Antibody Fv variants against a DUF4031 domain-containing protein

The target was a DUF4031 domain-containing protein from Gammaproteobacteria: MAVYIDSEGIRWRNRLWCHLVADSLSELHDFARRLGLKRQWFQDHGAYPHYDVTMTVREKALRLGAVDADRFTIVDRSRVLRRELLAQRAVWAERNLQEEVVP

The starting Fv, numbered sequentially along each chain, was: VH: QVQLVQSGAEVKKPGSSVKVSCKASGGEFSFSDFHWVRQAPGQGLEWIGRIFPYFGDTNYNQKFKGRATITADKSTSTAYMELSSLRSEDTAVYYCARFSSFGFGFKDYWGQGTLVTVSS VL: QIQLTQSPSSLSASVGDRVTITCSASSSVSKIYWYQQKPGKAPKAWIYYDDQLQSGVPSRFSGSGSGTDYTLTISSLQPEDFATYYCHQSEGGILTFGGGTKVEIK

Predicted starting complex, target first:
């Protein structure tokens, strides 16, 4: 079980930002909650699911045990998260089709 | 200095297929996100799809699903887009582009474009 | 699939004018990009992450907005700003572009 954070320092809205990902969605969301991030800040609609965190929050993440990671690791882990998201959506769609068929 | 060089212009008949190539140099190929975008004469930009060569995963604009196939050859650092069942409305300049992996980009790179003309 | 609607589709303005281009999304997006395209050339990344200027972009350009409504502003239009501008986004791994705004200089 691991959570990963990079050090890109991308400027946006007068702050510097980096990316937080994990081995699974549950690990990521649990860690984000411990950081004080809100679930609605999760970027789940692009090709690379993640949380955006400020460089200040990055320091807290490292103290809480996040692994400092390179860009390769961040992208690789984000793709694993995307597969999990798509699988969850497929299960939801299957359930709703079954419920709609009964006259 | 990332450079994307596309294959030359093509004239095709309706019903045929076209395969456009995009050779990348001066940067990472396998760990870069490559997109295909077209522009019909006098029209706007239209996204076709993407590929991430290292993992081989793709996404397509639903309009082109079933007709477009995007592939990559890591050994030659070349991405490809094939469009089948061509019609006259497929006449366009086809661009390849390298976009940021996370939507956090500091640079995107574009090929020179490939004119594909579909006429009888 | 998210639709992006740009307004206006074209405009003519004089050198020195303030120009504003809007981009409205059919549902909320997290980040918007702007591209500049000159005739016969590929598009160029111009503004990323809503409001960050790409390297070499003059400070007279600015971006703003959030949620569904975004703008690109040119504070004092120059002759070299003649181009078509596109907004775009990548929600769901699907890129969409606005219809474009052609800026013509009188």
């Amino acid at each position: 079980m691991a959570v990963y954070i990079d050090s890109e320092g991308i400027r946006w809205r007068n702050r510097l930002w980096c990316h937080l990902v994990a081995d699974s969605l549950s690990e990521l969301h649990d860690f984000a909650r411990r950081l004080g991030l809100k679930r609605q800040w999760f970027q789940d609609h692009g090709a690379y699911p993640h949380y955006d965190v400020t460089m200040t929050v990055r320091e807290k993440a490292l103290r809480l045990g996040a692994v400092d990671a390179d860009r390769f690791t961040i992208v690789d882990r984000s793709r694993v998260l995307r597969r999990e998201l798509l699988a969850q959506r497929a299960v939801w769609a299957e359930r709703n089709l079954q419920e709609e068929v009964v006259p | 200095q990332v450079q994307l060089v596309q294959s030359g212009a093509e004239v095709k008949k309706p019903g045929s297929s076209v395969k456009v190539s995009c050779k990348a140099s001066g940067g990472e190929f396998s760990f870069s996100d490559f997109h295909w975008v077209r522009q019909a004469p006098g029209q706007g930009l239209e996204w076709i799809g993407r590929i991430f060569p290292y993992f081989g995963d793709t996404n397509y604009n639903q309009k082109f699903k079933g007709r477009a196939t995007i592939t990559a050859d890591k050994s030659t650092s070349t991405a490809y887009m094939e469009l089948s069942s061509l019609r006259s409305e497929d006449t366009a300049v086809y661009y390849c582009a390298r976009f940021s992996s996370f939507g956090f980009g500091f640079k995107d790179y574009w090929g020179q474009g490939t004119l594909v003309t579909v006429s009888s | 699939q998210i639709q992006l609607t740009q307004s206006p589709s074209s405009l003519s303005a004089s050198v020195g004018d303030r120009v504003t281009i809007t981009c409205s999304a059919s549902s909320s997006v997290s980040k918007i990009y702007w591209y500049q395209q000159k005739p016969g050339k590929a598009p160029k990344a111009w503004i990323y992450y809503d409001d960050q200027l790409q390297s070499g972009v003059p400070s007279r350009f600015s971006g703003s907005g959030s949620g569904t409504d975004y703008t690109l502003t040119i504070s004092s239009l120059q002759p070299e700003d003649f181009a078509t501008y596109y907004c775009h986004q990548s929600e769901g791994g699907i890129l969409t572009f606005g219809g474009g705004t052609k800026v013509e200089i009188k």

All structures and binding effects described here were predicted by a model, and experiments might show otherwise.

The first variant carried heavy Phe31Tyr in CDR-H1. The starting design could not be placed reliably on the target, so the phenylalanine had no assignable contacts. The variant underperformed the start in silico. Its placement was also uncertain, leaving no structural explanation for the cost of the added hydroxyl.

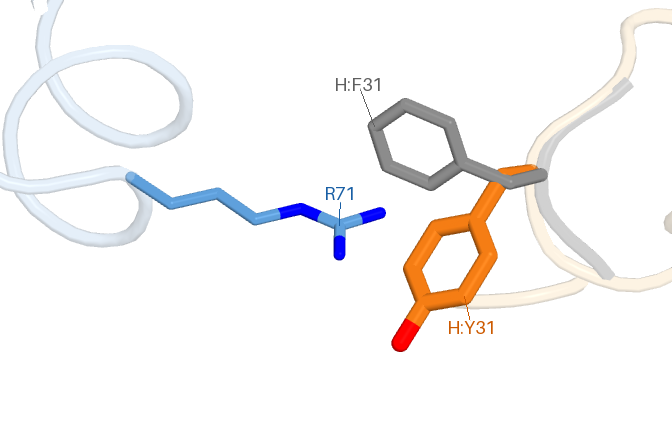
Heavy Phe31Tyr near target Arg71, with the old binder laid onto the new pose, the old side chain gray, the new one orange and the target residue blue. Only one of the repeated predictions is pictured each time, with dashes for its possible hydrogen bonds; the description keeps to bonds found in a majority of the models.

Heavy Phe31Pro replaced the same unplaced ring with a residue that restricts the backbone. The modelled interaction became weaker, and the starting design remained the current lead. Again no dependable binding geometry emerged, so the loss could not be traced to any contact.

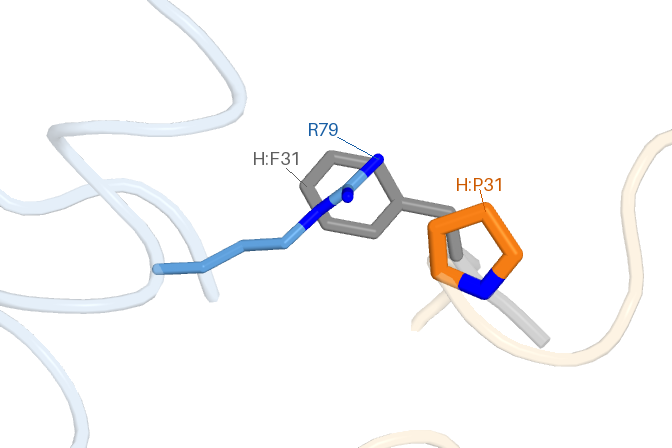
Heavy Phe31Pro near target Arg79, with the old binder laid onto the new pose.

In CDR-H3, heavy Phe104Pro changed another phenylalanine whose partners were unknown. This variant outperformed the start in silico by a wide margin and became the current lead. The complex now had a defined geometry, with the proline resting against target Trp12 and Trp17. Proline rings pack well on aromatic faces, and the restricted backbone may also have held the loop in a shape suited to this surface.

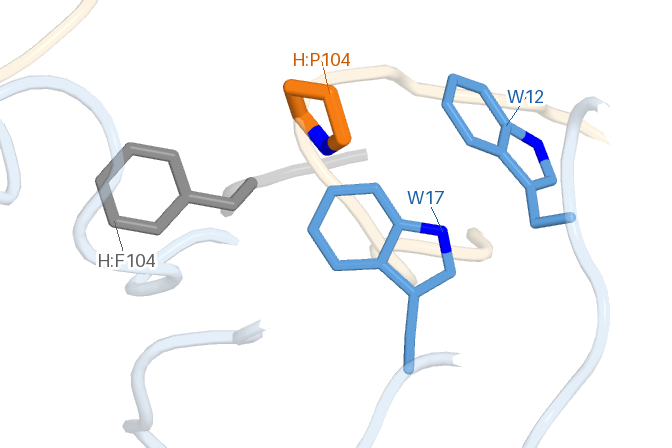
Heavy Phe104Pro with target Trp12 and Trp17, the old binder superposed on the new pose.

Heavy Asn59Ile, in CDR-H2, replaced an amide that hydrogen-bonded to target Arg82. The modelled interaction grew much weaker. Isoleucine lay against target Arg82 and Leu86, and the antibody shifted. Heavy Asp33 and Phe52 gained contacts around target Gly46 and Ala47, while light Ser30 and Gly92 lost hydrogen bonds to target Asp44, as did light Gly93 to target Gly46. The penalty may have come more from this loosening of the light chain than from the bond lost at position 59 itself.

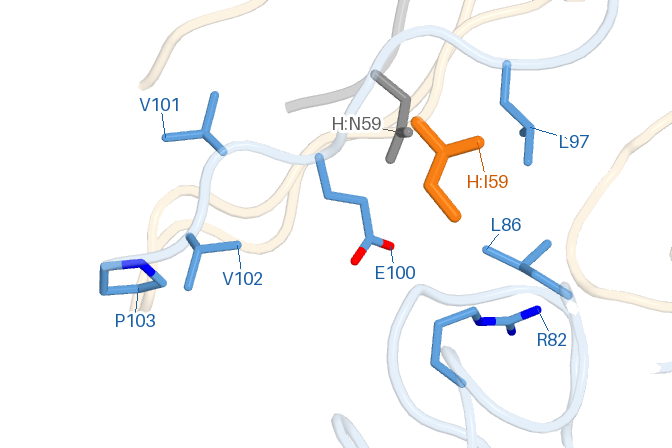
Heavy Asn59Ile with target Arg82, Leu86 and residues near the target's C-terminus.

Heavy Asn59Gln kept the amide that had bonded to target Arg82 but set it one methylene farther out. In silico, the variant fell far short of the current lead. It could no longer be positioned with confidence, so a poor fit of the longer side chain remained a conjecture, and asparagine was retained.

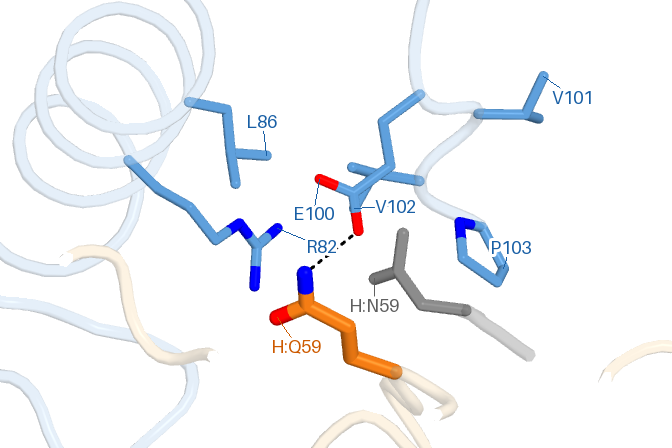
Heavy Asn59Gln with target Arg82, Leu86 and Glu100 through Pro103.

Elsewhere in CDR-H2, heavy Phe52Glu put a carboxylate in place of a ring that contacted target Tyr48 and Val75. The modelled interaction strengthened, and the change joined heavy Pro104 in the current lead. Glutamate packed against target Ala47 and Tyr48 and formed a hydrogen bond to the tyrosine. Nearby, heavy Asp57 gained a salt bridge with target Arg79, heavy Asp33 met target Gly46, and heavy Phe31 moved from target Arg71 to Tyr48. The new polar contacts probably outweighed the loss of heavy Tyr54 packing against target Phe72 and of the bond from light Ser30 to target Asp44.

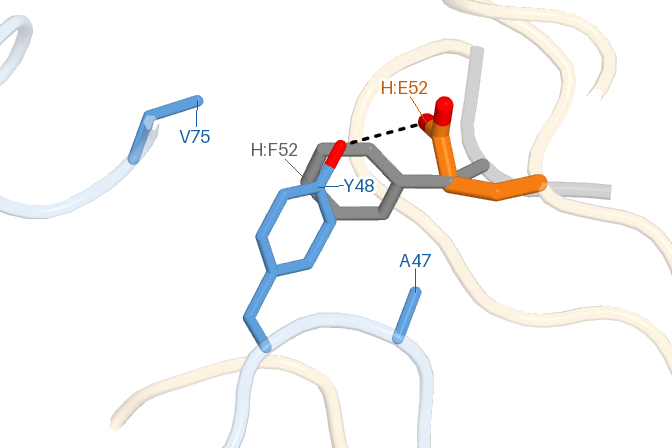
Heavy Phe52Glu beside target Ala47, Tyr48 and Val75.

Heavy Phe102Leu altered a CDR-H3 residue that sat among target His19, Tyr48, Ile74 and Val75. The variant underperformed in silico and was set aside. Leucine still touched target His19 and Tyr48 and added His50, but no longer reached Ile74 or Val75. The larger ring seemed necessary to span both the aromatic and the aliphatic sides of this site.

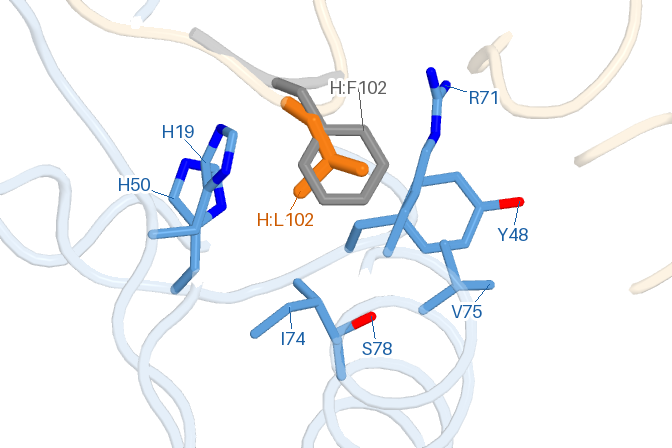
Heavy Phe102Leu among target residues including His19, Tyr48, His50, Ile74 and Val75.

In CDR-L3, light His88Gln replaced a histidine that hydrogen-bonded to target His45. The modelled interaction was essentially unchanged, and the current lead stood. Glutamine made no consistent contact with the target, and light Tyr33 also parted from target His45. Meanwhile, the backbones of heavy Ser100 and Gly103 gained hydrogen bonds to target His45 and Gln43, respectively, which may have balanced the losses.

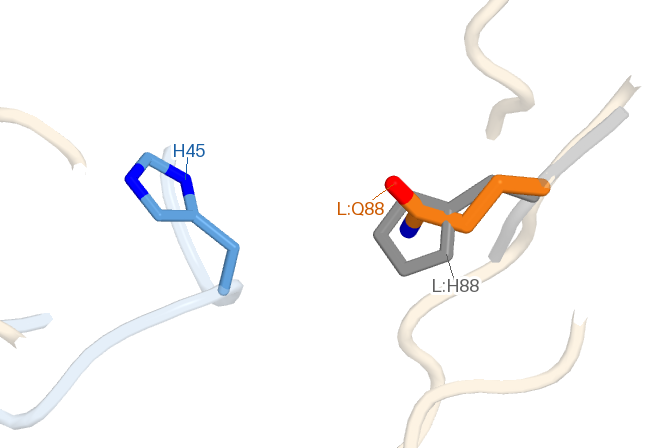
Light His88Gln beside target His45.

Heavy Asp33Ala removed the carboxylate from a CDR-H1 residue lying against target Gly46. This weakened the modelled interaction. Alanine only grazed target Gly46 and Ala47. Although heavy Ser101 and light Gly93 found new hydrogen bonds to the backbone of that target loop, light Tyr49 lost its contact with target Gln40 and light His88 its bond to target His45. Alanine was probably too short to sit closely against the loop, and aspartate stayed.

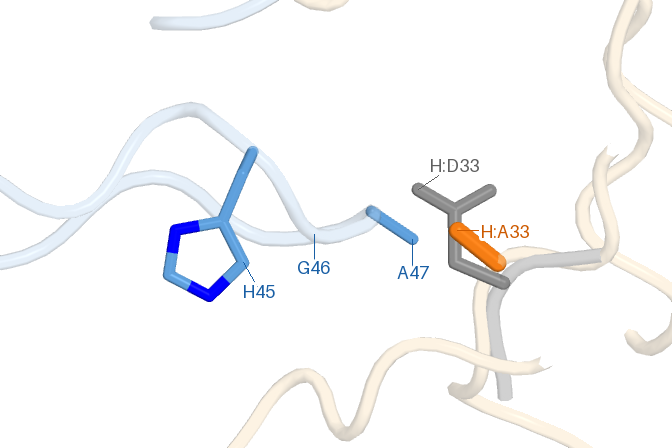
Heavy Asp33Ala alongside target His45, Gly46 and Ala47.

Heavy Pro104Met exchanged the proline, which in the current lead contacted target Ile10, Trp12, Trp17 and Asp52, for a long, flexible side chain. The variant underperformed severely in silico. Methionine touched the same residues, but backbone hydrogen bonds from heavy Gly103 to target His19 and from light Leu53 to target Arg13 disappeared, while light Tyr49 gained a bond to target Gln43. Covering the patch was apparently not enough, which suggested that proline also contributed through loop shape.

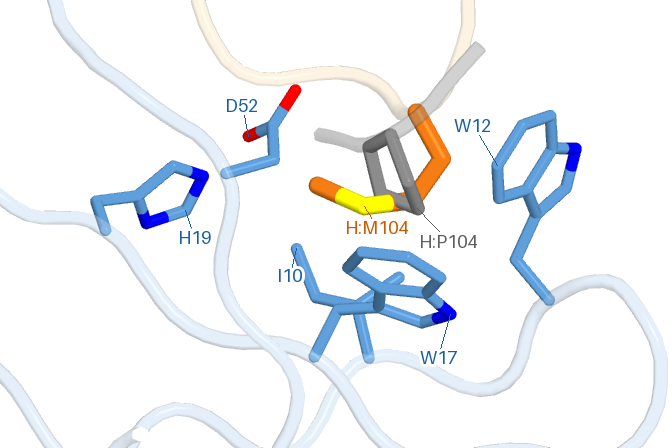
Heavy Pro104Met with target Ile10, Trp12, Trp17, His19 and Asp52.

Heavy Pro104Lys introduced a positive charge where proline met that largely nonpolar patch and target Asp52. The result was a weaker modelled interaction. The antibody moved, and lysine lay against target Trp41 without pairing with Asp52. Heavy Phe102 left target His19, Tyr48 and Ile74 for Trp12. A flexible, charged residue probably could not preserve the seating of CDR-H3, and new hydrogen bonds to target Gln43 did not appear to compensate.

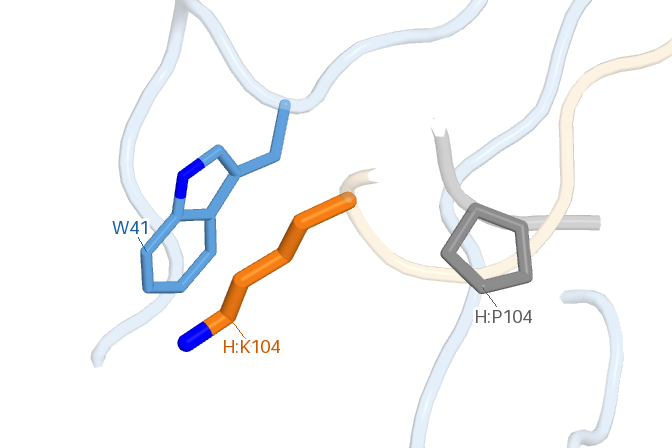
Heavy Pro104Lys with target Trp41, the old binder superposed on the new pose.

Heavy Asn59Ile was then made in the current lead, which now contained heavy Glu52 and in which the asparagine still bonded to target Arg82. The two designs performed about equally in silico. Isoleucine contacted target Leu86, and light Tyr33 and His88 lost their contacts with target His45, but the earlier shift of the antibody did not recur. The cost of this change thus seemed to depend on its surroundings, with the bond to target Arg82 dispensable here. It was not carried forward.

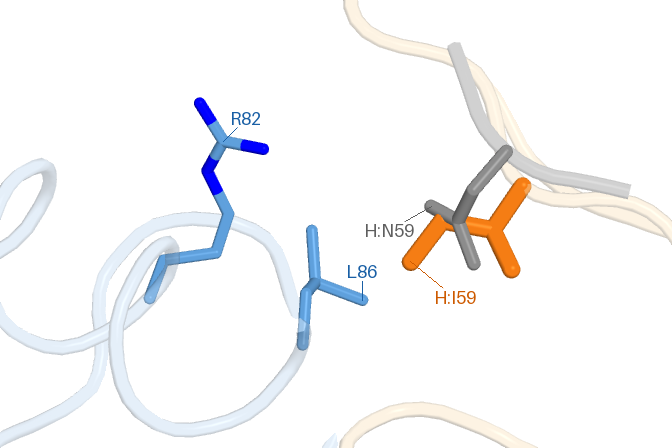
Heavy Asn59Ile beside target Arg82 and Leu86.

Heavy Phe106Thr put a small polar residue in place of a CDR-H3 ring that leaned on target His45. The modelled interaction became neither clearly stronger nor weaker, and phenylalanine was kept. Threonine scarcely reached the histidine. Other contacts were redistributed, with heavy Tyr54 regaining target Phe72 and heavy Asp33 taking over from heavy Glu52 against target Ala47, so gains and losses may have cancelled.

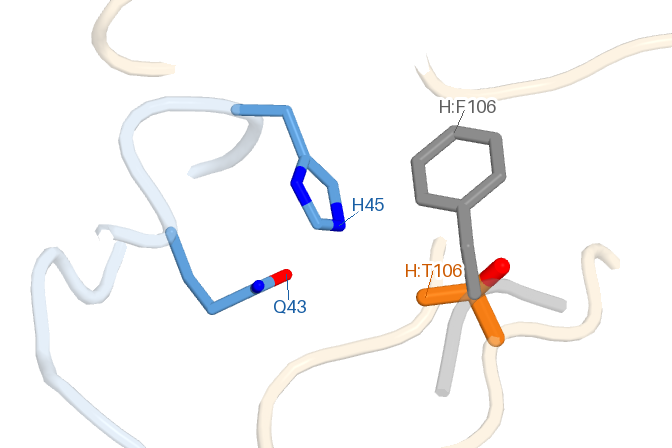
Heavy Phe106Thr near target Gln43 and His45.

In CDR-L2, light Ser55Ile enlarged a residue that only brushed target Arg13. The variant came out level with the current lead in silico and was not adopted. Isoleucine made equally marginal contact, as might be expected at the rim of an interface. Heavy Gly103 gained a backbone bond to target Gln43 and light Leu95 met target His45, without evident benefit.

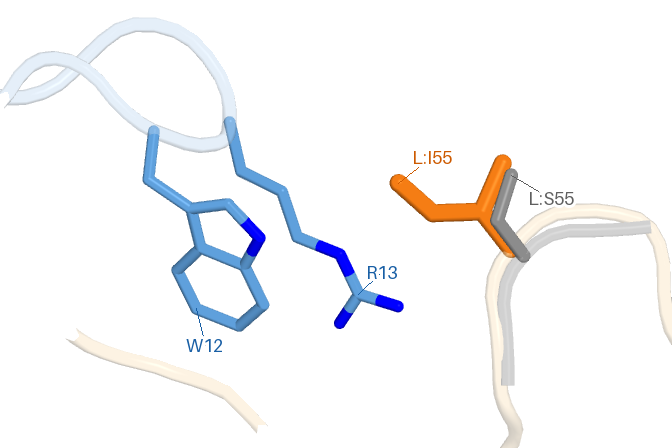
Light Ser55Ile near target Trp12 and Arg13.

Heavy Phe106Gln substituted an amide for the ring next to target His45. There was little difference in the modelled interaction, and the current lead was retained. Glutamine had no persistent partner on the target, and the antibody shifted, bringing heavy Phe31 from target Tyr48 to Arg71 and heavy Tyr54 onto target Phe72. Together with the threonine result, this suggested that the ring at heavy position 106 contributed little that could not be recovered elsewhere.

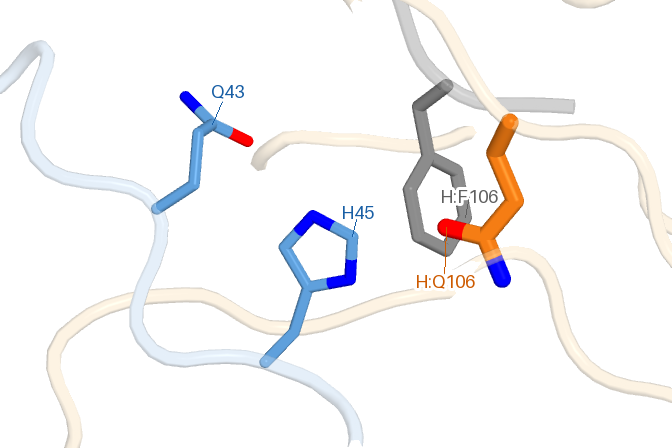
Heavy Phe106Gln near target Gln43 and His45.

Heavy Pro104Ile placed a branched hydrophobic side chain where proline touched target Ile10, Trp12, Trp17 and Asp52. It underperformed the current lead in silico. Isoleucine kept those partners, but the loop's backbone bonds were rearranged: heavy Phe102 replaced heavy Gly103 in bonding to target His19, and heavy Gly105 bonded to target Asp52. As with methionine, the likeliest reading was that hydrophobic contact could not substitute for the compact shape and backbone constraint of proline.

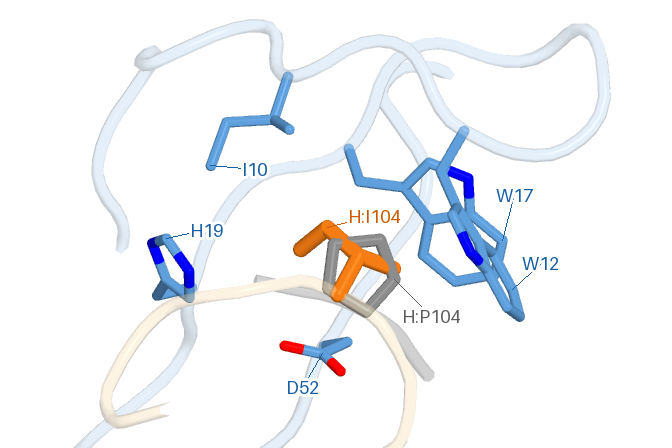
Heavy Pro104Ile with target Ile10, Trp12, Trp17, His19 and Asp52.

Light His88Ser shortened the CDR-L3 side chain that hydrogen-bonded to target His45. The modelled interaction got stronger, making this variant the current lead. Serine itself had no stable contact with the target. The backbones of heavy Ser100 and Gly103 bonded to target His45 and Gln43, and light Ser27 met target Trp92, while light Tyr33 and Tyr49 lost their packing against target His45 and Gln40. A smaller residue may have let the neighbouring loops settle more closely. However, glutamine had produced the same backbone bonds without a gain, so the contacts did not fully explain the result.

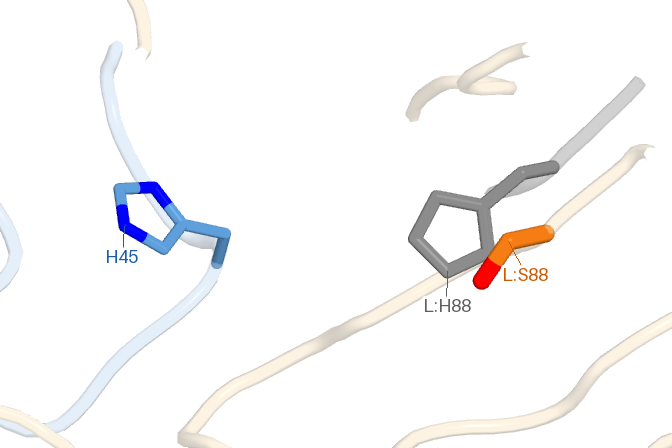
Light His88Ser beside target His45.

The best design overall combined heavy Phe52Glu, heavy Phe104Pro and light His88Ser. It far outperformed the start in silico and had a confidently predicted interface. Its sequence was: VH: QVQLVQSGAEVKKPGSSVKVSCKASGGEFSFSDFHWVRQAPGQGLEWIGRIEPYFGDTNYNQKFKGRATITADKSTSTAYMELSSLRSEDTAVYYCARFSSFGPGFKDYWGQGTLVTVSS VL: QIQLTQSPSSLSASVGDRVTITCSASSSVSKIYWYQQKPGKAPKAWIYYDDQLQSGVPSRFSGSGSGTDYTLTISSLQPEDFATYYCSQSEGGILTFGGGTKVEIK

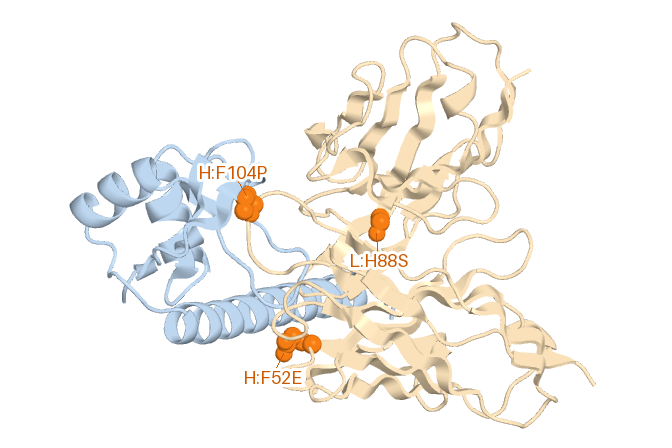
The whole final complex, with the target pale blue, the binder pale orange and the side chains that differ from the start as orange spheres.

Taken together, the predictions favored a binder anchored by CDR-H3, with proline at heavy 104 against target Trp12 and Trp17 and a large aromatic ring at heavy 102 reaching from target His19 and Tyr48 to Ile74 and Val75. Around this core they favored polar side chains: glutamate at heavy 52 to bond with target Tyr48, and aspartate at heavy 33 against target Gly46 and Ala47. Serine was preferred at light 88, although it made no lasting contact. Salt bridges from heavy Glu28, heavy Asp57 and light Glu91 to target Arg71, Arg79 and Arg89, respectively, and from light Lys31 to target Asp44, also featured in the final model, but these binder positions were never varied.

The predictions disfavored phenylalanine, methionine, lysine or isoleucine at heavy 104, and shrinking heavy 102 to leucine or heavy 33 to alanine. Asparagine was the safest choice at heavy 59, where glutamine was very costly and isoleucine was tolerated only alongside heavy Glu52. Tyrosine and proline were unfavorable at heavy 31, though tested only in the uncertainly placed starting design. Heavy 106 and light 55 accepted the changes tried with little predicted effect on binding.